Recognition of a phosphotransferase system EIIB domain by a helical minibinder

The binder covers a largely helical surface on its target, a phosphotransferase system EIIB component type 2/3 domain-containing protein from Lactobacillaceae. Two stretches of the target chain meet there to form a nonpolar patch with a polar, partly charged rim. All structures and binding outcomes described here are computed predictions, not measurements.

Target sequence: MLKIVVACGSGIATSETVVGSIKTFLEKHSVTGIDVEATDFKQLSSVLANYDVYVWLAKPTPEIQEICEKEGIPDVNGVDILTGAKGDDTYLDLVNALMKLRNAS

Starting binder, 88 residues: MKSKKEREEEEKELLSEVTKIFEDLKRKFEEEGKLTDLVKKNFERFFEAAKKGKAKKAYIAAGILRMYVDEFPDKFDRAFDLFDEFLN

Predicted structure:
Amino acid sequence: MLKIVVACGSGIATSETVVGSIKTFLEKHSVTGIDVEATDFKQLSSVLANYDVYVWLAKPTPEIQEICEKEGIPDVNGVDILTGAKGDDTYLDLVNALMKLRNAS
Amino acid sequence: MKSKKEREEEEKELLSEVTKIFEDLKRKFEEEGKLTDLVKKNFERFFEAAKKGKAKKAYIAAGILRMYVDEFPDKFDRAFDLFDEFLN
């Protein structure tokens, strides 16, 4: 089971919108075994190590980048997912991260 | 510095090479009786995207397919090595 966390400084509601979009994409393509959660940005640094992928809505801070690097957590730009600007093409980086994680072990 | 025309030709050559690999993969999945509806659907999505020159969409279909299957890892690795040369 891979776990994706979405976090945004604008509040949990925006993160939940992105969670919903990711879930819809995964369901559309019949991808299973992936859990998607939103978290409060204030809690992100304390919980991030429990996840496999970080989807961000603002460029990661140096602190968050350091955790991702240390824990082997790919960070994926979620801004286009929120806006829907590129359709399925917005998910290219997410698919790359998930495929590599699923096939790495 | 490469022109727009040169970059488009290189992408077409890339997609052609990857398409040959996926044609071989689909045949091998058929021969082994492993071309399930889900696997077949993702091969079809890949070929449709590649035919239209949509490299990002072809990558997504290929990546989703790779998540479902363990067969022929060397051929999949070759395909993704080619993709990685030309996608951001």
């Amino acid at each position: 089971m891979l776990k994706i966390v979405v976090a945004c400084g604008s509040g949990i509601a925006t993160s939940e919108t992105v969670v919903g979009s990711i879930k819809t994409f995964l369901e559309k393509h019949s991808v299973t075994g992936i859990d998607v959660e939103a978290t409060d940005f204030k809690q992100l640094s304390s919980v991030l190590a429990n996840y496999d992928v970080y989807v961000w809505l603002a460029k990661p801070t140096p602190e968050i980048q350091e955790i991702c690097e240390k824990e082997g957590i790919p960070d994926v730009n979620g801004v286009d997912i929120l806006t829907g600007a590129k359709g399925d093409d917005t998910y290219l980086d997410l698919v790359n991260a998930l495929m590599k994680l699923r096939n790495a072990s | 510095m490469k022109s727009k025309k040169e970059r488009e030709e290189e992408e077409k050559e890339l997609l052609s090479e990857v398409t040959k690999i996926f044609e071989d993969l689909k045949r091998k999945f058929e021969e082994e009786g492993k071309l399930t509806d889900l696997v077949k659907k993702n091969f079809e999505r890949f070929f449709e995207a590649a035919k239209k020159g949509k490299a990002k969409k072809a990558y997504i279909a290929a990546g989703i397919l790779r998540m479902y299957v363990d067969e022929f890892p060397d051929k999949f690795d070759r395909a993704f090595d080619l993709f990685d040369e030309f996608l951001n």

The binder initially lays helix 3 across the patch, with smaller contributions from helices 2 and 4. Each trial edits the best design so far, called the parent, and is judged against it.

1. M67E+L87F ranks far worse than the parent. Binder M67, on helix 3, lies against target V95, L98, M99 and R102, while L87 on helix 4 only grazes target L92. The edited binder cannot be placed reliably, so its contacts are unknown. Burying a carboxylate among nonpolar groups is a likely cause, although the two edits are not separated.

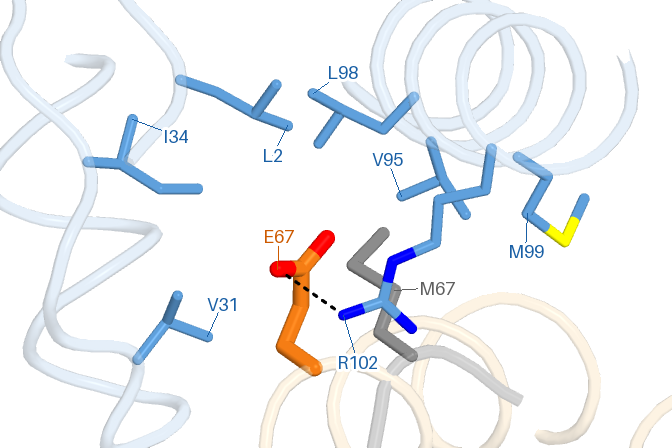
M67E near target V95, L98, M99 and R102, with the old side chain gray, the new one orange and target residues blue. Dashes in these pictures mark polar contacts in a single prediction; a bond that most other predictions lack is treated as absent in the text.

2. With M67I, predicted affinity is lower. Isoleucine still meets target L98, M99 and R102 but misses V95. Nonpolar character alone seems insufficient here: the longer, more flexible methionine probably reaches where a branched side chain cannot. M67 stays.

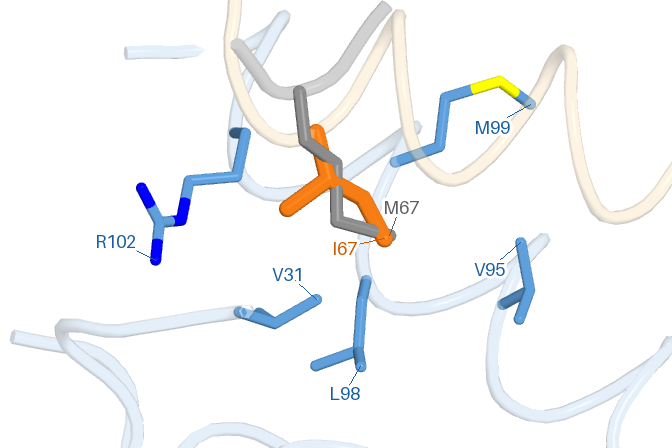
M67I with target V95, L98, M99 and R102.

3. N42E+I60V ranks better. On binder helix 2, N42 has no lasting partner, whereas E42 forms a hydrogen bond to target H29. On helix 3, the smaller V60 keeps target L92 and trades D89 for F25 and D88, while binder I64 gains target F25 and V31. The new polar bond, a closer fit of the helix, or both may be responsible. Both edits enter the parent.

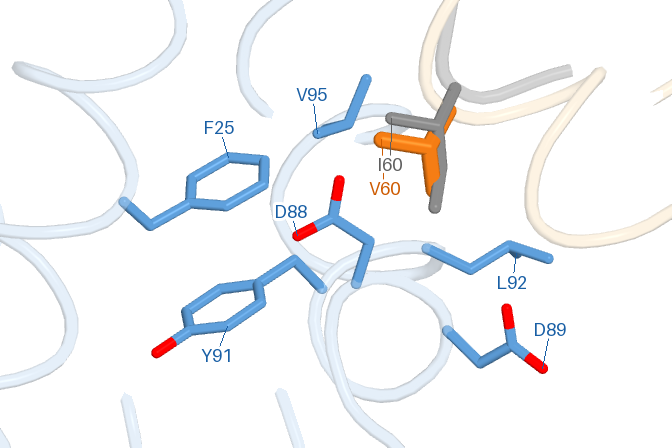
I60V among target F25, D88, D89 and L92.

4. Y68L is predicted to be advantageous. At this helix 3 position, tyrosine donates a hydrogen bond to the backbone of target H29. Leucine instead rests on target V31, and binder M67 gains a backbone hydrogen bond with target R102. Compact nonpolar packing appears to be worth more here than the tyrosine's bond, for which water can compete. L68 is carried forward.

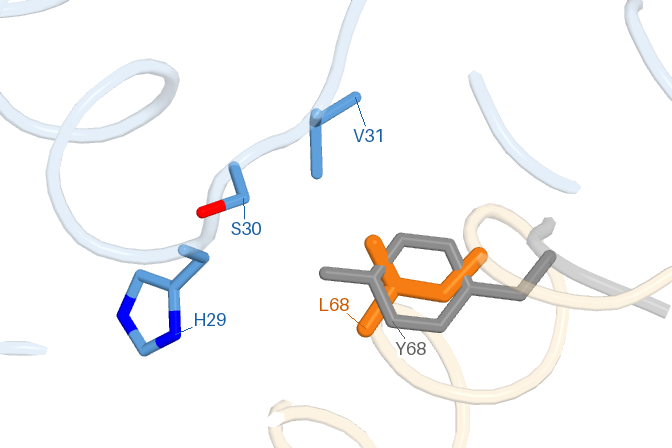
Y68L beside target H29, S30 and V31.

5. After K57Q+R66Q, the modelled interaction gets weaker. Both edits remove a positive charge from helix 3. Binder K57 only brushes target D89, and Q57 lies against D88. Binder R66 spans target M99 and N103, but Q66 meets only M99. Shorter reach or reduced attraction to the acidic rim could explain the result, and neither edit is kept.

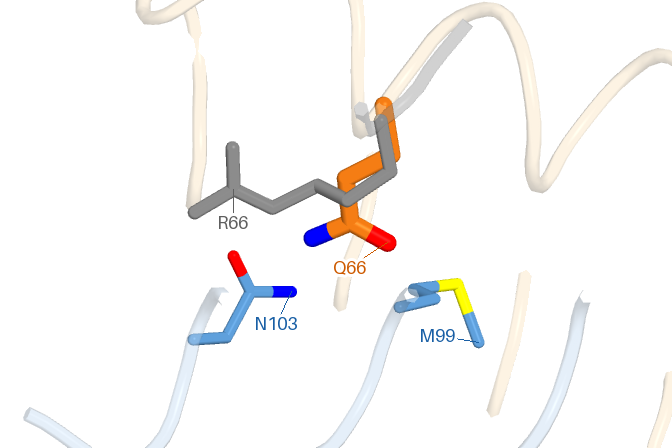
R66Q with target M99 and N103.

6. R66V+F80V ranks lower. Both valines, on binder helices 3 and 4 respectively, still touch target M99, but position 66 loses target N103 and binder M67 loses its own contact with M99. Two smaller side chains probably enclose this methionine less well, though their shares of the loss are unknown. The parent stands.

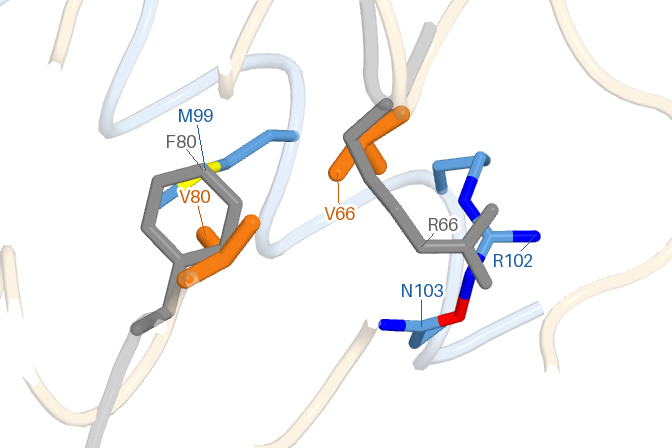
R66V+F80V near target M99, R102 and N103.

7. For G63I, predicted affinity is higher. Lacking a side chain, the glycine on helix 3 scarcely reaches target V95 and M99. Isoleucine engages both, along with N96, and binder V60 now meets V95 as well. Filling this gap apparently outweighs the loss of two hydrogen bonds, from binder R45 to target H29 and from binder Y59 to target N96. Replacing glycine may also steady the helix. I63 joins the parent.

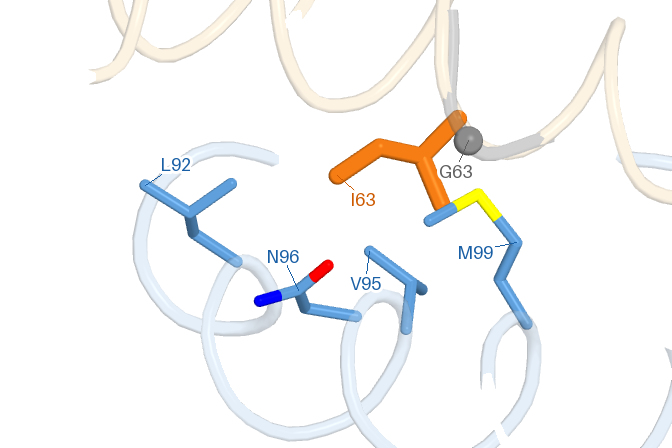
G63I among target L92, V95, N96 and M99.

8. E31K+L38P ranks higher. Binder position 31, on helix 1, makes no persistent target contact in either form, and position 38, on helix 2, touches target S30 as either leucine or proline. Binder R45 also comes close to the similarly charged target K28. These contacts do not explain the gain. Both edits are retained.

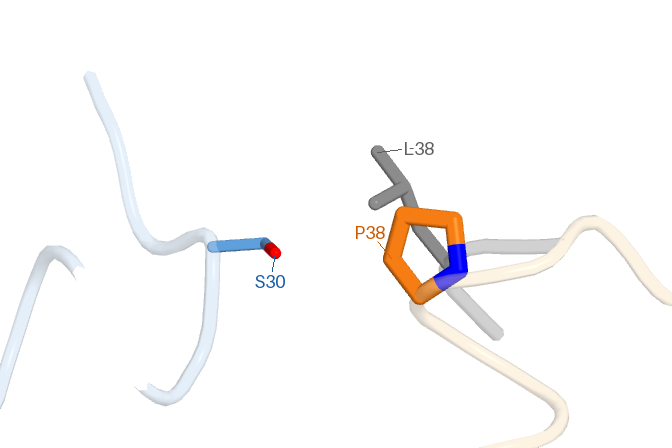
L38P beside target S30.

9. V60Y is predicted to be severely damaging. Tyrosine preserves the valine's contacts with target F25, L92 and V95 and exchanges D88 for Y91. Binder K56 and K57 gain salt bridges to target D89 and D88, but binder E42 loses its packing against target H29, and R45 its hydrogen bond to the backbone of target K28. The bulky ring may shift the binder at a cost that the salt bridges cannot repay. V60 remains.

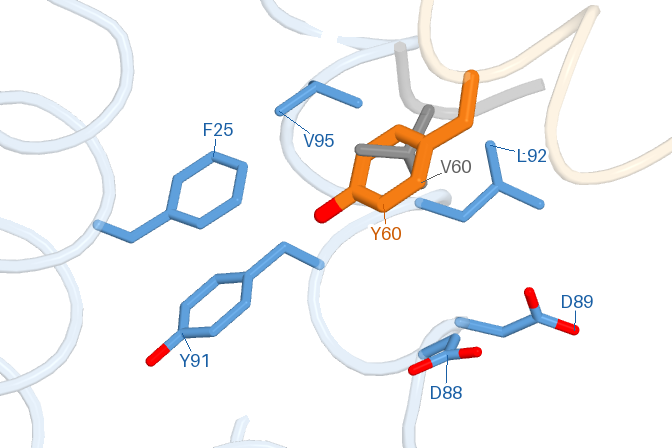
V60Y among target F25, D88, Y91, L92 and V95.

10. L68A weakens the modelled interaction. Alanine is too short to keep the leucine's contact with target V31. Binder I64 also loses target V95, and binder F80 loses target M99, which suggests that L68 helps seat the wider interface. The leucine is kept.

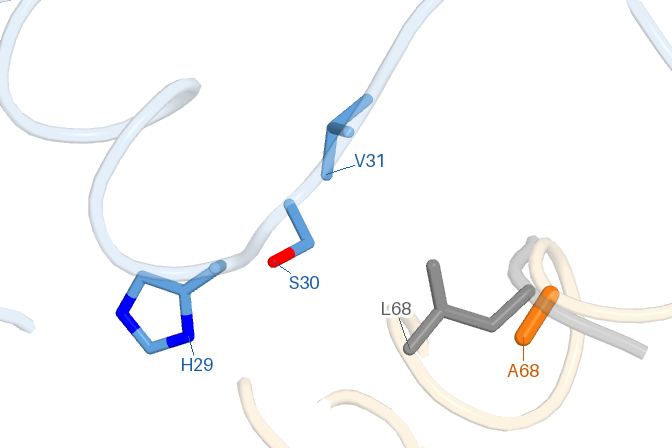
L68A with target H29, S30 and V31.

11. P38L ranks worse. Both binder residues touch target S30, so the contacts again offer no reason. Because this reversal leaves binder K31 in place, it does indicate that the edit at position 38 contributes to the gain in trial 8. The parent keeps its proline.

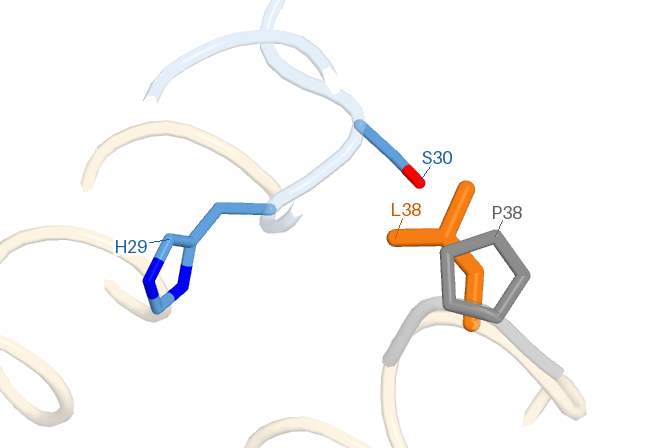
P38L near target H29 and S30.

12. With V60Y+I64H, predicted affinity is much lower. In the parent, both helix 3 residues lie against target F25 and V95, and I64 also meets target H29 and V31. No dependable arrangement emerges for the edited complex. A polar histidine may suit this patch poorly, but V60Y alone already causes a large loss, so the effect of I64H is unresolved. Both edits are dropped.

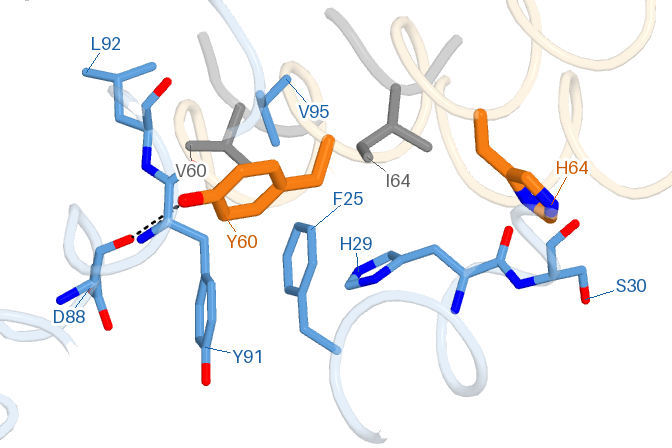
V60Y+I64H with target F25, H29, L92 and V95.

13. K56H+R66L ranks far lower. On binder helix 3, H56 retains the lysine's contact with target L92 and adds a hydrogen bond to D89. L66 stays on target M99, as the arginine does, and adds a backbone hydrogen bond with R102. Further polar contacts form, but binder R45 ceases to pack against target K28, and binder I63 against target N96. The contacts do not readily account for so large a drop, and neither edit can be singled out. The parent is unchanged.

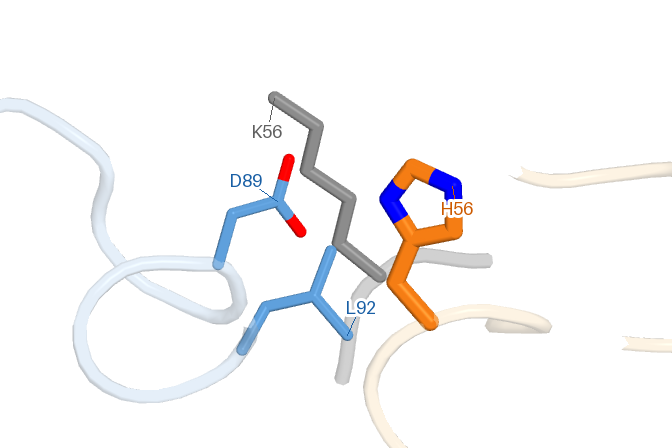
K56H beside target D89 and L92.

14. R45S is predicted to be damaging. From helix 2, the arginine lies along target K28 and H29 and forms a hydrogen bond to the K28 backbone, whereas serine finds no stable partner. Binder V60 also loses target F25, and I64 loses target V31 and V95. The long side chain seems to brace this edge despite the nearby positive charge, and it stays.

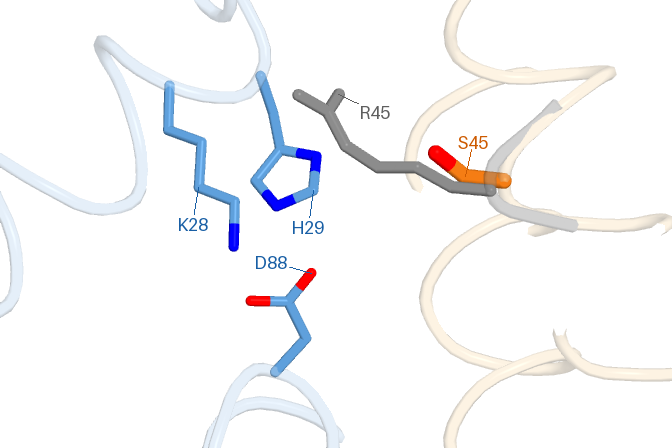
R45S with target K28, H29 and D88.

15. P38S is predicted to be tolerated, ranking about level with the parent. Serine only skims target S30, on which the proline rests, so that contact probably matters little. Both residues are smaller than leucine and common near helix starts, so size or local conformation may be what counts. P38 is retained.

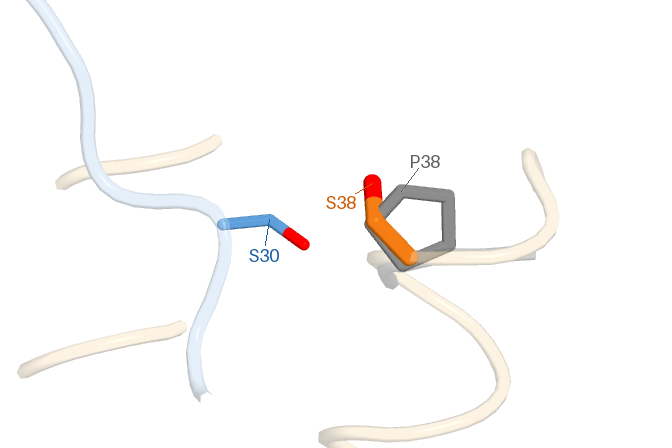
P38S beside target S30.

16. With L68S, the modelled interaction gets weaker. Serine gives up the contact with target V31, and binder I64 again loses target V95, although binder M67 gains packing against target R102. Together with L68A, this suggests that the position needs enough nonpolar bulk to reach V31. L68 stays.

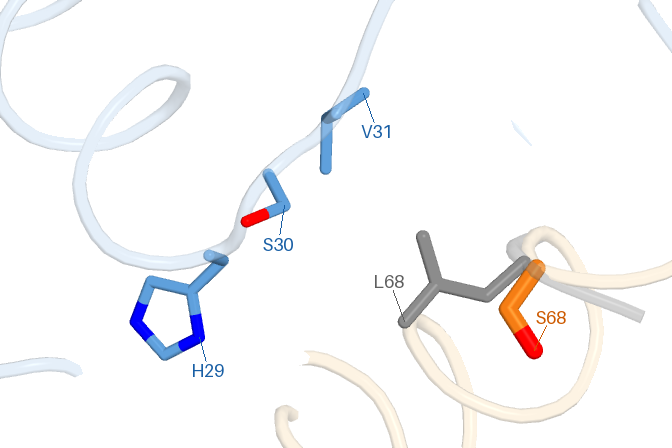
L68S near target H29, S30 and V31.

The best design is the one made in trial 8. It carries E31K+L38P+N42E+I60V+G63I+Y68L and ranks far better than the start, with a confidently predicted interface.

Final binder: MKSKKEREEEEKELLSEVTKIFEDLKRKFEKEGKLTDPVKKEFERFFEAAKKGKAKKAYVAAIILRMLVDEFPDKFDRAFDLFDEFLN

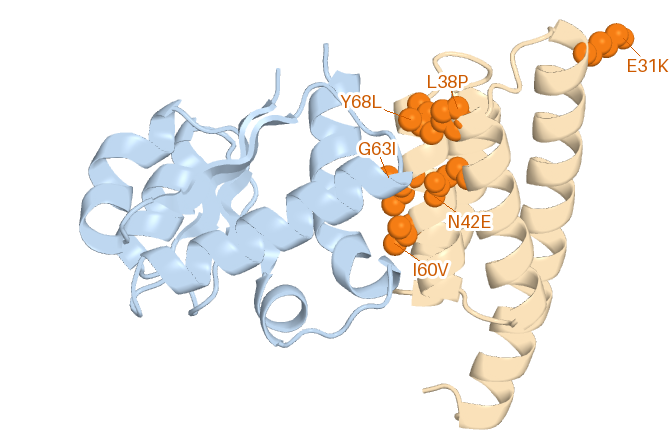
The final complex, with the target pale blue, the binder pale orange and side chains that differ from the start as orange spheres.

Against this target, the predictions favor a nonpolar face on binder helix 3 with each side chain sized to its site. V60 and I64 cover target F25 and V95, I63 fills the space by target V95, N96 and M99, flexible M67 reaches target L98 and M99, and L68 rests on target V31. Binder R66 and F80 also cover M99, and K56 and Y59 meet target L92, although none of these four is tested alone. On helix 2, the favored design has a long arginine at 45 along target K28 and H29, a glutamate at 42 bonded to H29 (tested only together with I60V), and proline or serine in preference to leucine at 38.

The predictions disfavor tyrosine at binder position 60 or 68, glycine at 63, very short side chains at 45 or 68, and isoleucine or, probably, a negative charge at 67. Added hydrogen bonds and salt bridges at the rim can accompany large losses in predicted affinity, so they appear to be a poorer guide than the fit of the nonpolar core.